The starting design is a 126-residue nanobody set against a zinc-binding Pro-Ala-Ala-Arg (PAAR) domain protein from an unclassified Duganella, a protein involved in type VI secretion. All structures and binding effects described here are computed, not measured, and may be mistaken.

Target sequence: MKNSKGLGVIRLGDQTTHGGKVISGQPSLKALGKTVAVEGDLTMCPQCKGTFPIQVASSDRHHHGKAVAYDGDKAACGARLISSI

Starting nanobody: EVQLVESGGGLVQPGGSLRLSCAASGRTSSVDIYAWFRQAPGQEREFVAGIVPIVDFPLYADSVRGRFTNSRDNSKNTLYLQMNSLRAEDTAVYYCAAAIEFRVGNYQPPGYYDYWGQGTLVTVSS

Numbering runs sequentially along each chain, not by an antibody scheme. The nanobody grips a site made mostly of strands. From CDR2, Val52, Ile54, Val55, Phe57 and Leu59 cover a patch that includes the target's Leu12, Lys21, Ile23, Met44 and Pro46. From CDR3, Phe102 and Tyr107 also meet Met44, Val104 rests on the target's Pro53, and the backbones of Arg103 and Gly105 hydrogen-bond to its Thr51. Framework Asp62 forms a salt bridge with the target's Lys49.

The first candidate has alanine in place of Phe57 in CDR2, and predicted affinity falls sharply. The phenyl ring lies across the target's Gly20, Lys21, Met44 and Pro46, whereas alanine only grazes Lys21. A methyl group probably leaves too much of this surface uncovered, and a new contact between the binder's Val55 and the target's Ile23 does not compensate.

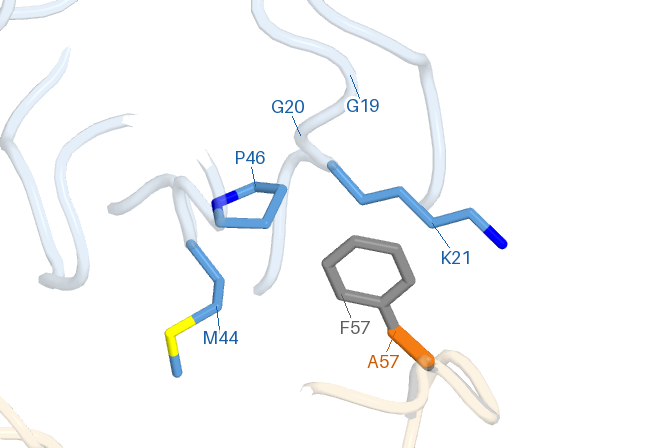
Alanine (orange) in place of Phe57 (gray), with the target's Gly20, Lys21, Met44 and Pro46 in blue. Only one of the repeated predictions is pictured each time, with dashes for its possible hydrogen bonds; the text follows the consensus of the predictions, so the two can differ.

With arginine in place of Tyr107 in CDR3, computed binding goes down steeply. Tyrosine lies against the target's Met44, Lys49 and Gly50. The arginine cannot be placed reliably, so any explanation is tentative, but a flexible cation seems a poor replacement for a flat ring between a methionine and a lysine.

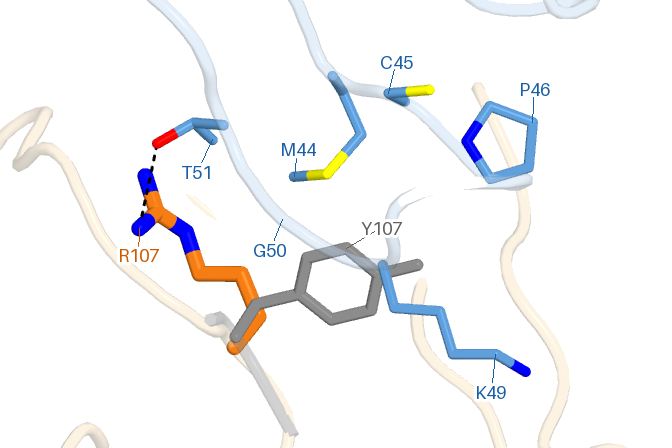
Arginine in place of Tyr107, near the target's Met44, Lys49 and Gly50.

Tyrosine in place of Phe57 is predicted to diminish binding greatly. The ring still meets the target's Gly20, Lys21 and Met44 and gains a hydrogen bond to the Gly19 backbone, but it leaves Pro46. The added hydroxyl may shift the ring or cost more to strip of water than the bond repays.

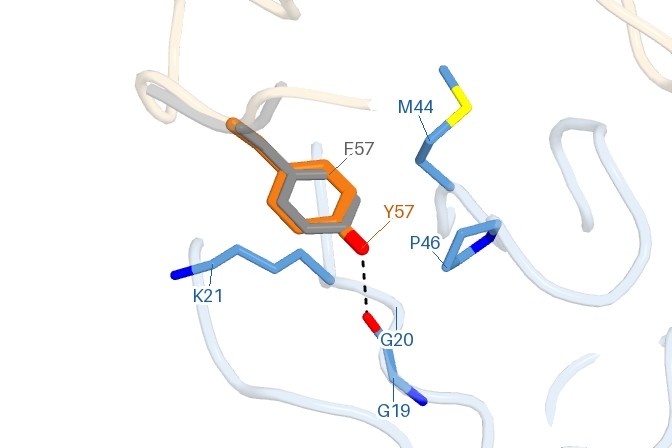
Tyrosine in place of Phe57, with the target's Gly19, Gly20, Lys21, Met44 and Pro46.

Leucine in place of Phe57 raises predicted affinity. It gives up the target's Gly20 but retains Lys21, Met44 and Pro46. Elsewhere, the backbones of the binder's Val55 and Tyr107 gain hydrogen bonds to the target's Lys21 and Lys49, respectively, while Val52 loses the target's Ile23 and Phe102 its Leu42. A smaller hydrophobic side chain may let the loops settle closer while still covering Met44. This becomes the best design so far, and Leu57 is carried forward.

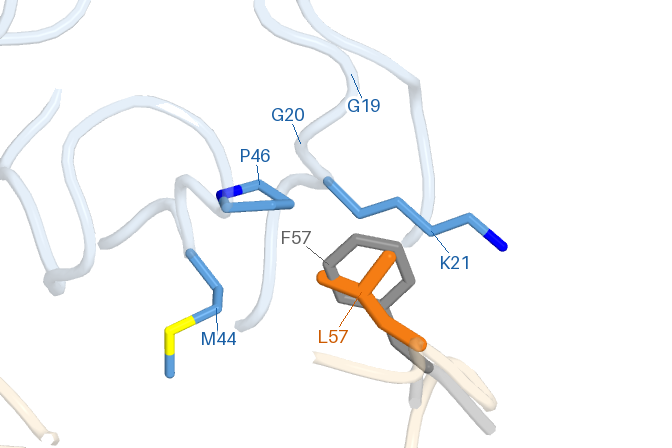
Leucine in place of Phe57, beside the target's Lys21, Met44 and Pro46.

The next candidate has lysine in place of Asp32 and methionine in place of Ile33, both in CDR1, with phenylalanine in place of Tyr107. The modelled interaction gets stronger. Position 32 makes no lasting contact either way, Met33 touches the target's Met44 more lightly than isoleucine does, and Phe107 preserves the tyrosine's contacts. New hydrogen bonds run from the binder's Tyr60 backbone to the target's Lys49, and from Tyr112 to its Thr51. The gain cannot be assigned to one substitution from this comparison. All three are kept in what is now the best design so far.

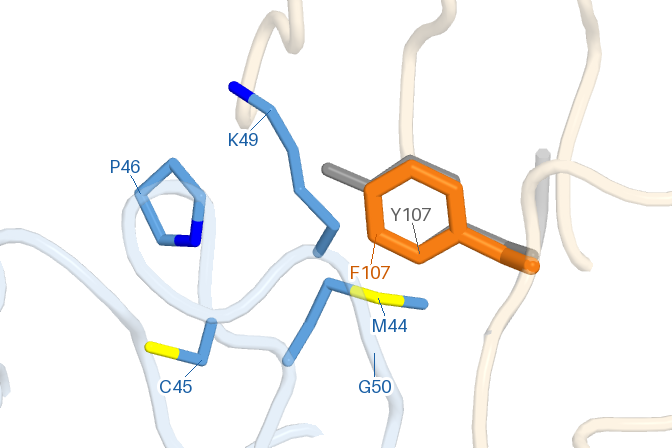
Phenylalanine in place of Tyr107, against the target's Met44, Lys49 and Gly50.

Glutamine in place of Arg103, tyrosine in place of Asn106 and glutamate in place of Gln108, all in CDR3, leave predicted affinity about level. Gln103 keeps the bond to the target's Thr51, which is made through the backbone. Tyr106 only skims the target's Cys48, Lys49, Gly50 and Phe52. Glu108 adds a salt bridge to Lys49, but such pairs often yield little when water competes for both charges. None is retained.

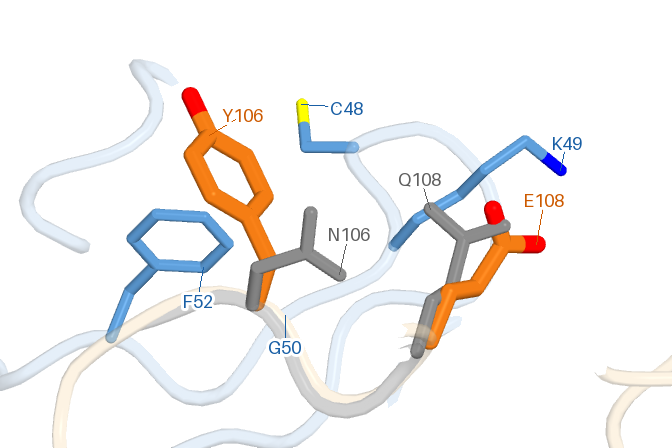
Tyrosine in place of Asn106 and glutamate in place of Gln108, near the target's Cys48, Lys49, Gly50 and Phe52.

Computed binding also holds steady with methionine in place of Leu57, isoleucine in place of Pro58 and tyrosine in place of Phe107. In the best design so far, Leu57 contacts the target's Lys21 and Met44, and methionine extends that reach to Gly20 and Pro46. Position 58 stays off the target, the ring at 107 keeps its partners, and the binder's Tyr60 loses its hydrogen bond. A flexible hydrophobic residue seems acceptable at 57, but the set is not adopted.

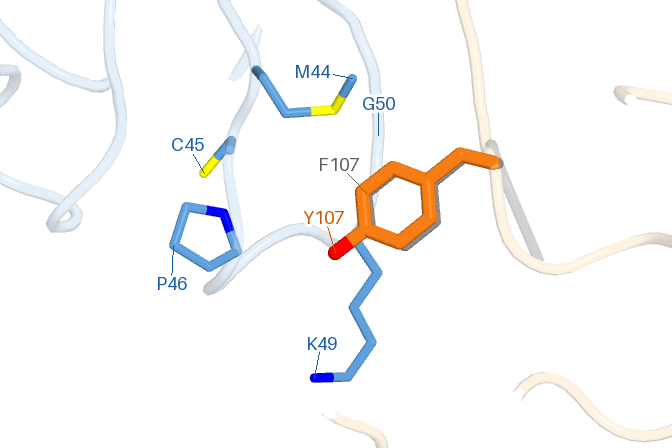
Tyrosine in place of Phe107, with the target's Met44, Lys49 and Gly50.

Isoleucine in place of Tyr112 in CDR3 makes little difference to the modelled interaction. Tyrosine's hydrogen bond to the target's Thr51 disappears, as does the one from the binder's Arg103 backbone, and isoleucine finds no stable contact. Those bonds appear dispensable, though Tyr112 stays.

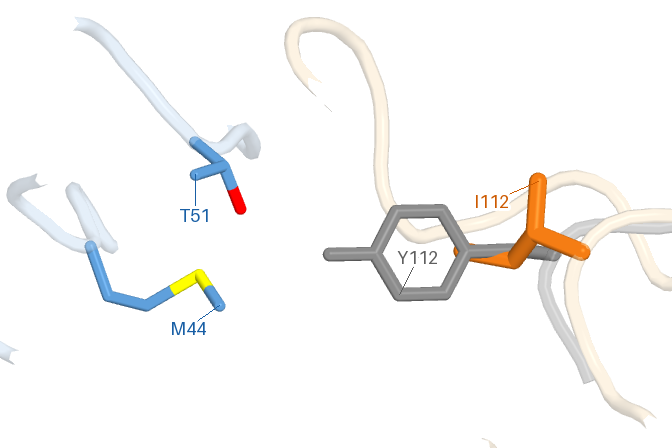
Isoleucine in place of Tyr112, with the target's Met44 and Thr51.

Another candidate combines phenylalanine in place of Leu59, asparagine in place of Val104 and glutamate in place of Gly105. Predicted affinity decreases greatly. Phe59 keeps the target's Pro46 but loses Met44, and Asn104 leaves Pro53. Glu105 loses the glycine's backbone pairing with Thr51, perhaps because a side chain does not fit so close to the strand. The binder's Tyr60 and Tyr112 also lose their hydrogen bonds. With both loops disturbed, the cost cannot be apportioned.

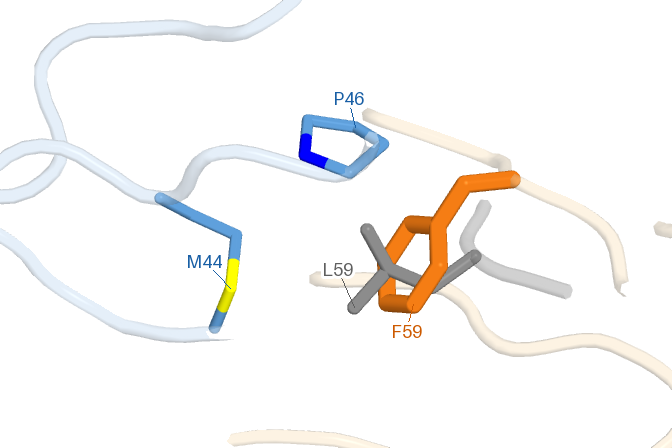
Phenylalanine in place of Leu59, beside the target's Met44 and Pro46.

With tyrosine in place of Val55, phenylalanine in place of Leu59 and tyrosine in place of Phe107, the modelled interaction gets much weaker. Tyr55 spreads onto the target's Leu12 and Ile23 but loses the backbone bond to Lys21. Phe59 hardly reaches Pro46, and both it and the binder's Leu57 come away from Met44, while position 107 keeps its contacts. The larger rings may prop CDR2 off the surface. Phe59 has now appeared in two large losses, though never alone.

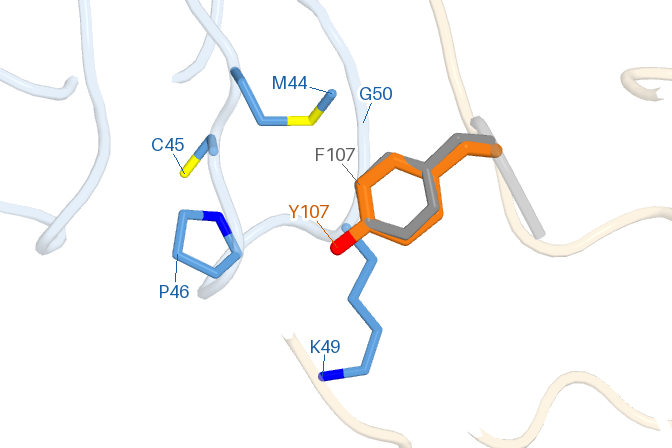
Tyrosine in place of Phe107, alongside the target's Met44, Pro46, Lys49 and Gly50.

Tyrosine in place of Phe102, serine in place of Val104 and tyrosine in place of Phe107 produce no clear change in computed binding. Tyr102 adds the target's Leu42 and Thr51 to Ile23 and Met44, Ser104 gives up Pro53, and the ring at 107 sits as before. The binder's Asp62 salt bridge and Tyr60 hydrogen bond to the target's Lys49 are lost, but so is the unfavorable approach of its Arg65 to that lysine. Gains and losses may cancel, and the best design so far stands.

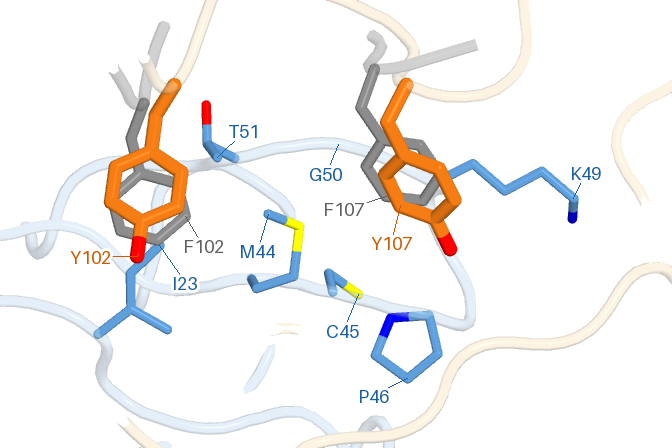
Tyrosines in place of Phe102 and Phe107, with the target's Ile23, Met44, Lys49 and Thr51.

On its own, tyrosine in place of Phe107 leaves predicted affinity essentially unchanged. Either ring lies against the target's Met44, Lys49 and Gly50, with the same backbone bond to Lys49. The hydroxyl seems immaterial, which suggests that the earlier three-substitution gain came from Lys32, Met33 or both, although their contacts do not show how. Phe107 remains.

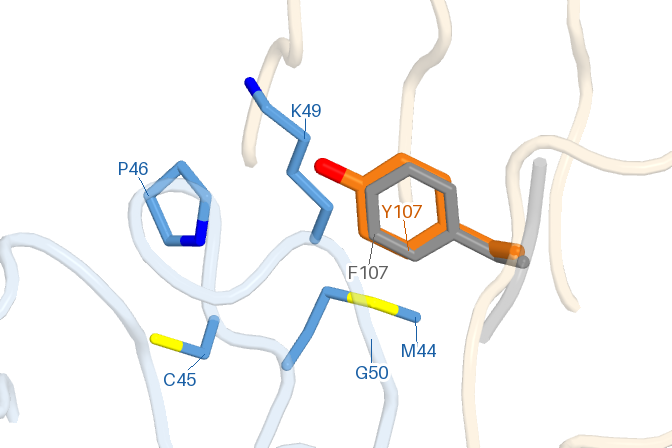
Tyrosine in place of Phe107, beside the target's Met44, Lys49 and Gly50.

Predicted affinity falls with alanine in place of Val55. The backbone bond to the target's Lys21 survives, as does some side-chain contact with it, but the contact with Gly13 goes. Valine's branches probably fill space that alanine leaves empty.

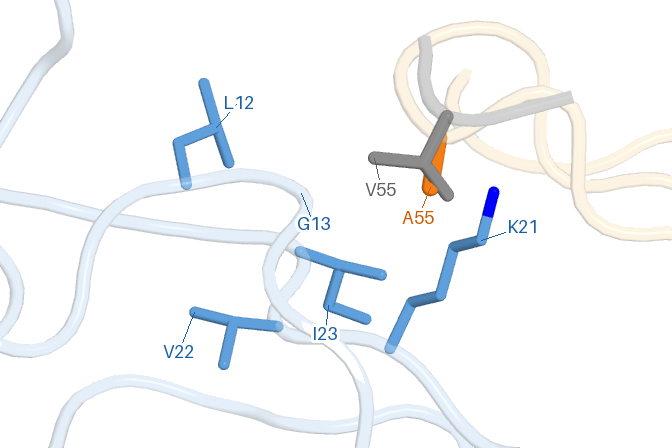
Alanine in place of Val55, near the target's Gly13 and Lys21.

Leucine in place of Ile54 in CDR2 is predicted neither to boost nor to diminish binding appreciably. Both isomers rest on the target's Leu12, so this hydrophobic contact seems indifferent to where the side chain branches. Ile54 is kept.

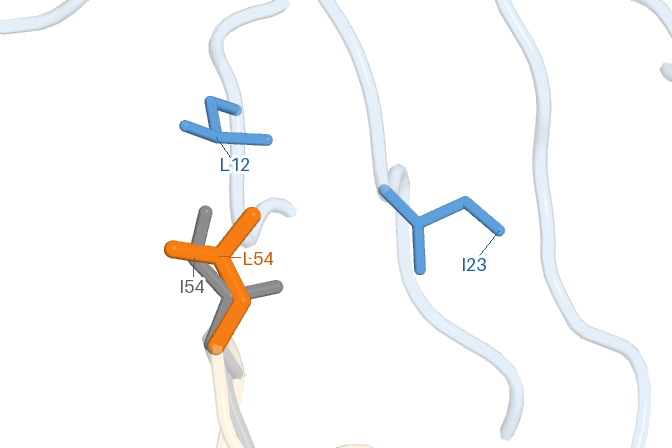
Leucine in place of Ile54, with the target's Leu12 and Ile23.

Computed binding goes far down with histidine in place of Leu57, aspartate in place of Arg103 and tyrosine in place of Phe107. His57 keeps the target's Lys21 but loses Met44, and Asp103 only brushes Thr51. Backbone hydrogen bonds from the binder's positions 55, 60 and 107 vanish too. Since Tyr107 alone is neutral, suspicion falls on the other two. A polar ring at 57 would echo the tyrosine result there, but aspartate may share the blame.

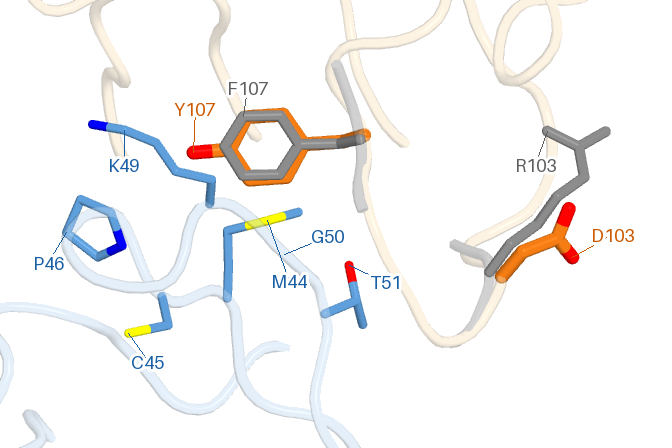
Tyrosine in place of Phe107 and aspartate in place of Arg103, near the target's Met44, Lys49 and Thr51.

Methionine in place of Leu57, aspartate in place of Phe107 and phenylalanine in place of Tyr112 together bring a large decrease in predicted affinity. Met57 still covers the target's Lys21 and Met44, and Phe112 cannot hydrogen-bond to Thr51. Asp107 keeps the backbone bond to Lys49 but none of the ring's packing, and the binder's Gln108 also leaves Lys49. Because Met57 and the loss of Tyr112 are tolerated in other candidates, the charge replacing the ring is the likeliest cause.

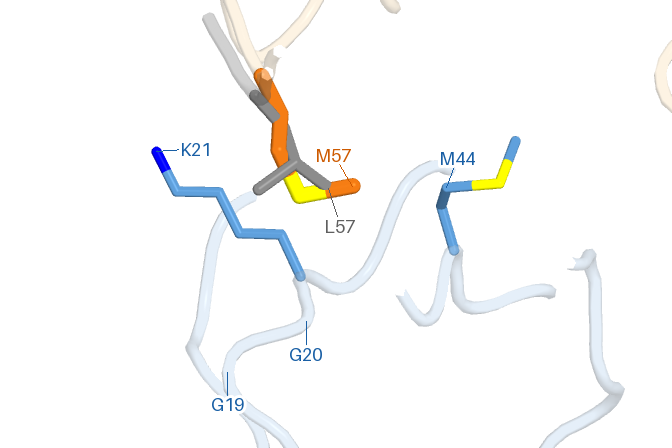
Methionine in place of Leu57, with the target's Gly20, Lys21 and Met44.

With aspartate in place of Asn106, the modelled interaction stays much the same. Either residue only grazes the target's Lys49 and Gly50, probably too loosely for the charge to help. The binder's Tyr60 loses its hydrogen bond without evident cost, and the substitution is not kept.

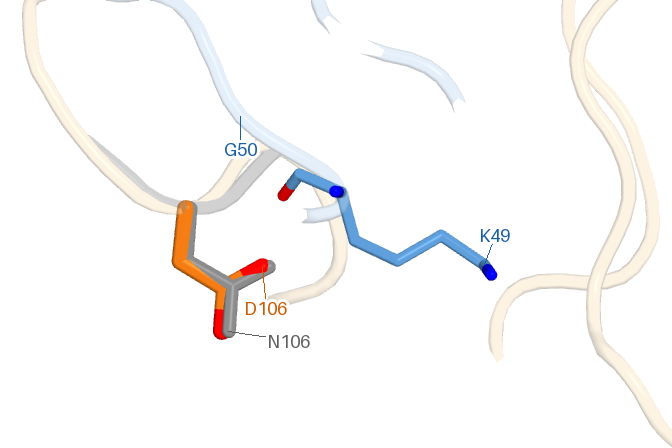
Aspartate in place of Asn106, near the target's Lys49 and Gly50.

The best design overall has Lys32, Met33, Leu57 and Phe107. Its predicted affinity is higher than that of the starting design, and its interface is modelled with confidence.

Final nanobody: EVQLVESGGGLVQPGGSLRLSCAASGRTSSVKMYAWFRQAPGQEREFVAGIVPIVDLPLYADSVRGRFTNSRDNSKNTLYLQMNSLRAEDTAVYYCAAAIEFRVGNFQPPGYYDYWGQGTLVTVSS

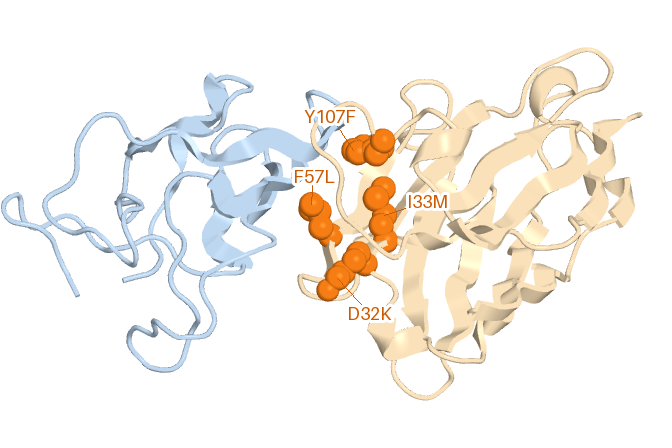
The final complex, with the target in pale blue, the binder in pale orange and the side chains that differ from the start as orange spheres.

The predictions favor a binder that surrounds the target's Met44 with well-fitted hydrophobic side chains. Binder position 57 does best with leucine and seems to accept methionine, while phenylalanine is less favorable and alanine and tyrosine much less so. Position 107 wants an aromatic ring, phenylalanine or tyrosine, against the target's Met44, Lys49 and Gly50. Valine at 55, either isoleucine or leucine at 54, leucine at 59 and an aromatic residue at 102 complete the patch. Lys32 and Met33 are worth keeping as a pair, as is Gly105 with its backbone bond to the target's Thr51.

The computed results argue against a charge at 107 or shrinking 55 or 57 to alanine. With less certainty, because these come only in combination, they also argue against large rings at 55 or 59, histidine at 57, aspartate at 103 and glutamate at 105. Acidic residues added near the target's Lys49 bring no predicted gain, and the hydrogen bonds from the binder's Tyr60 and Tyr112 appear optional.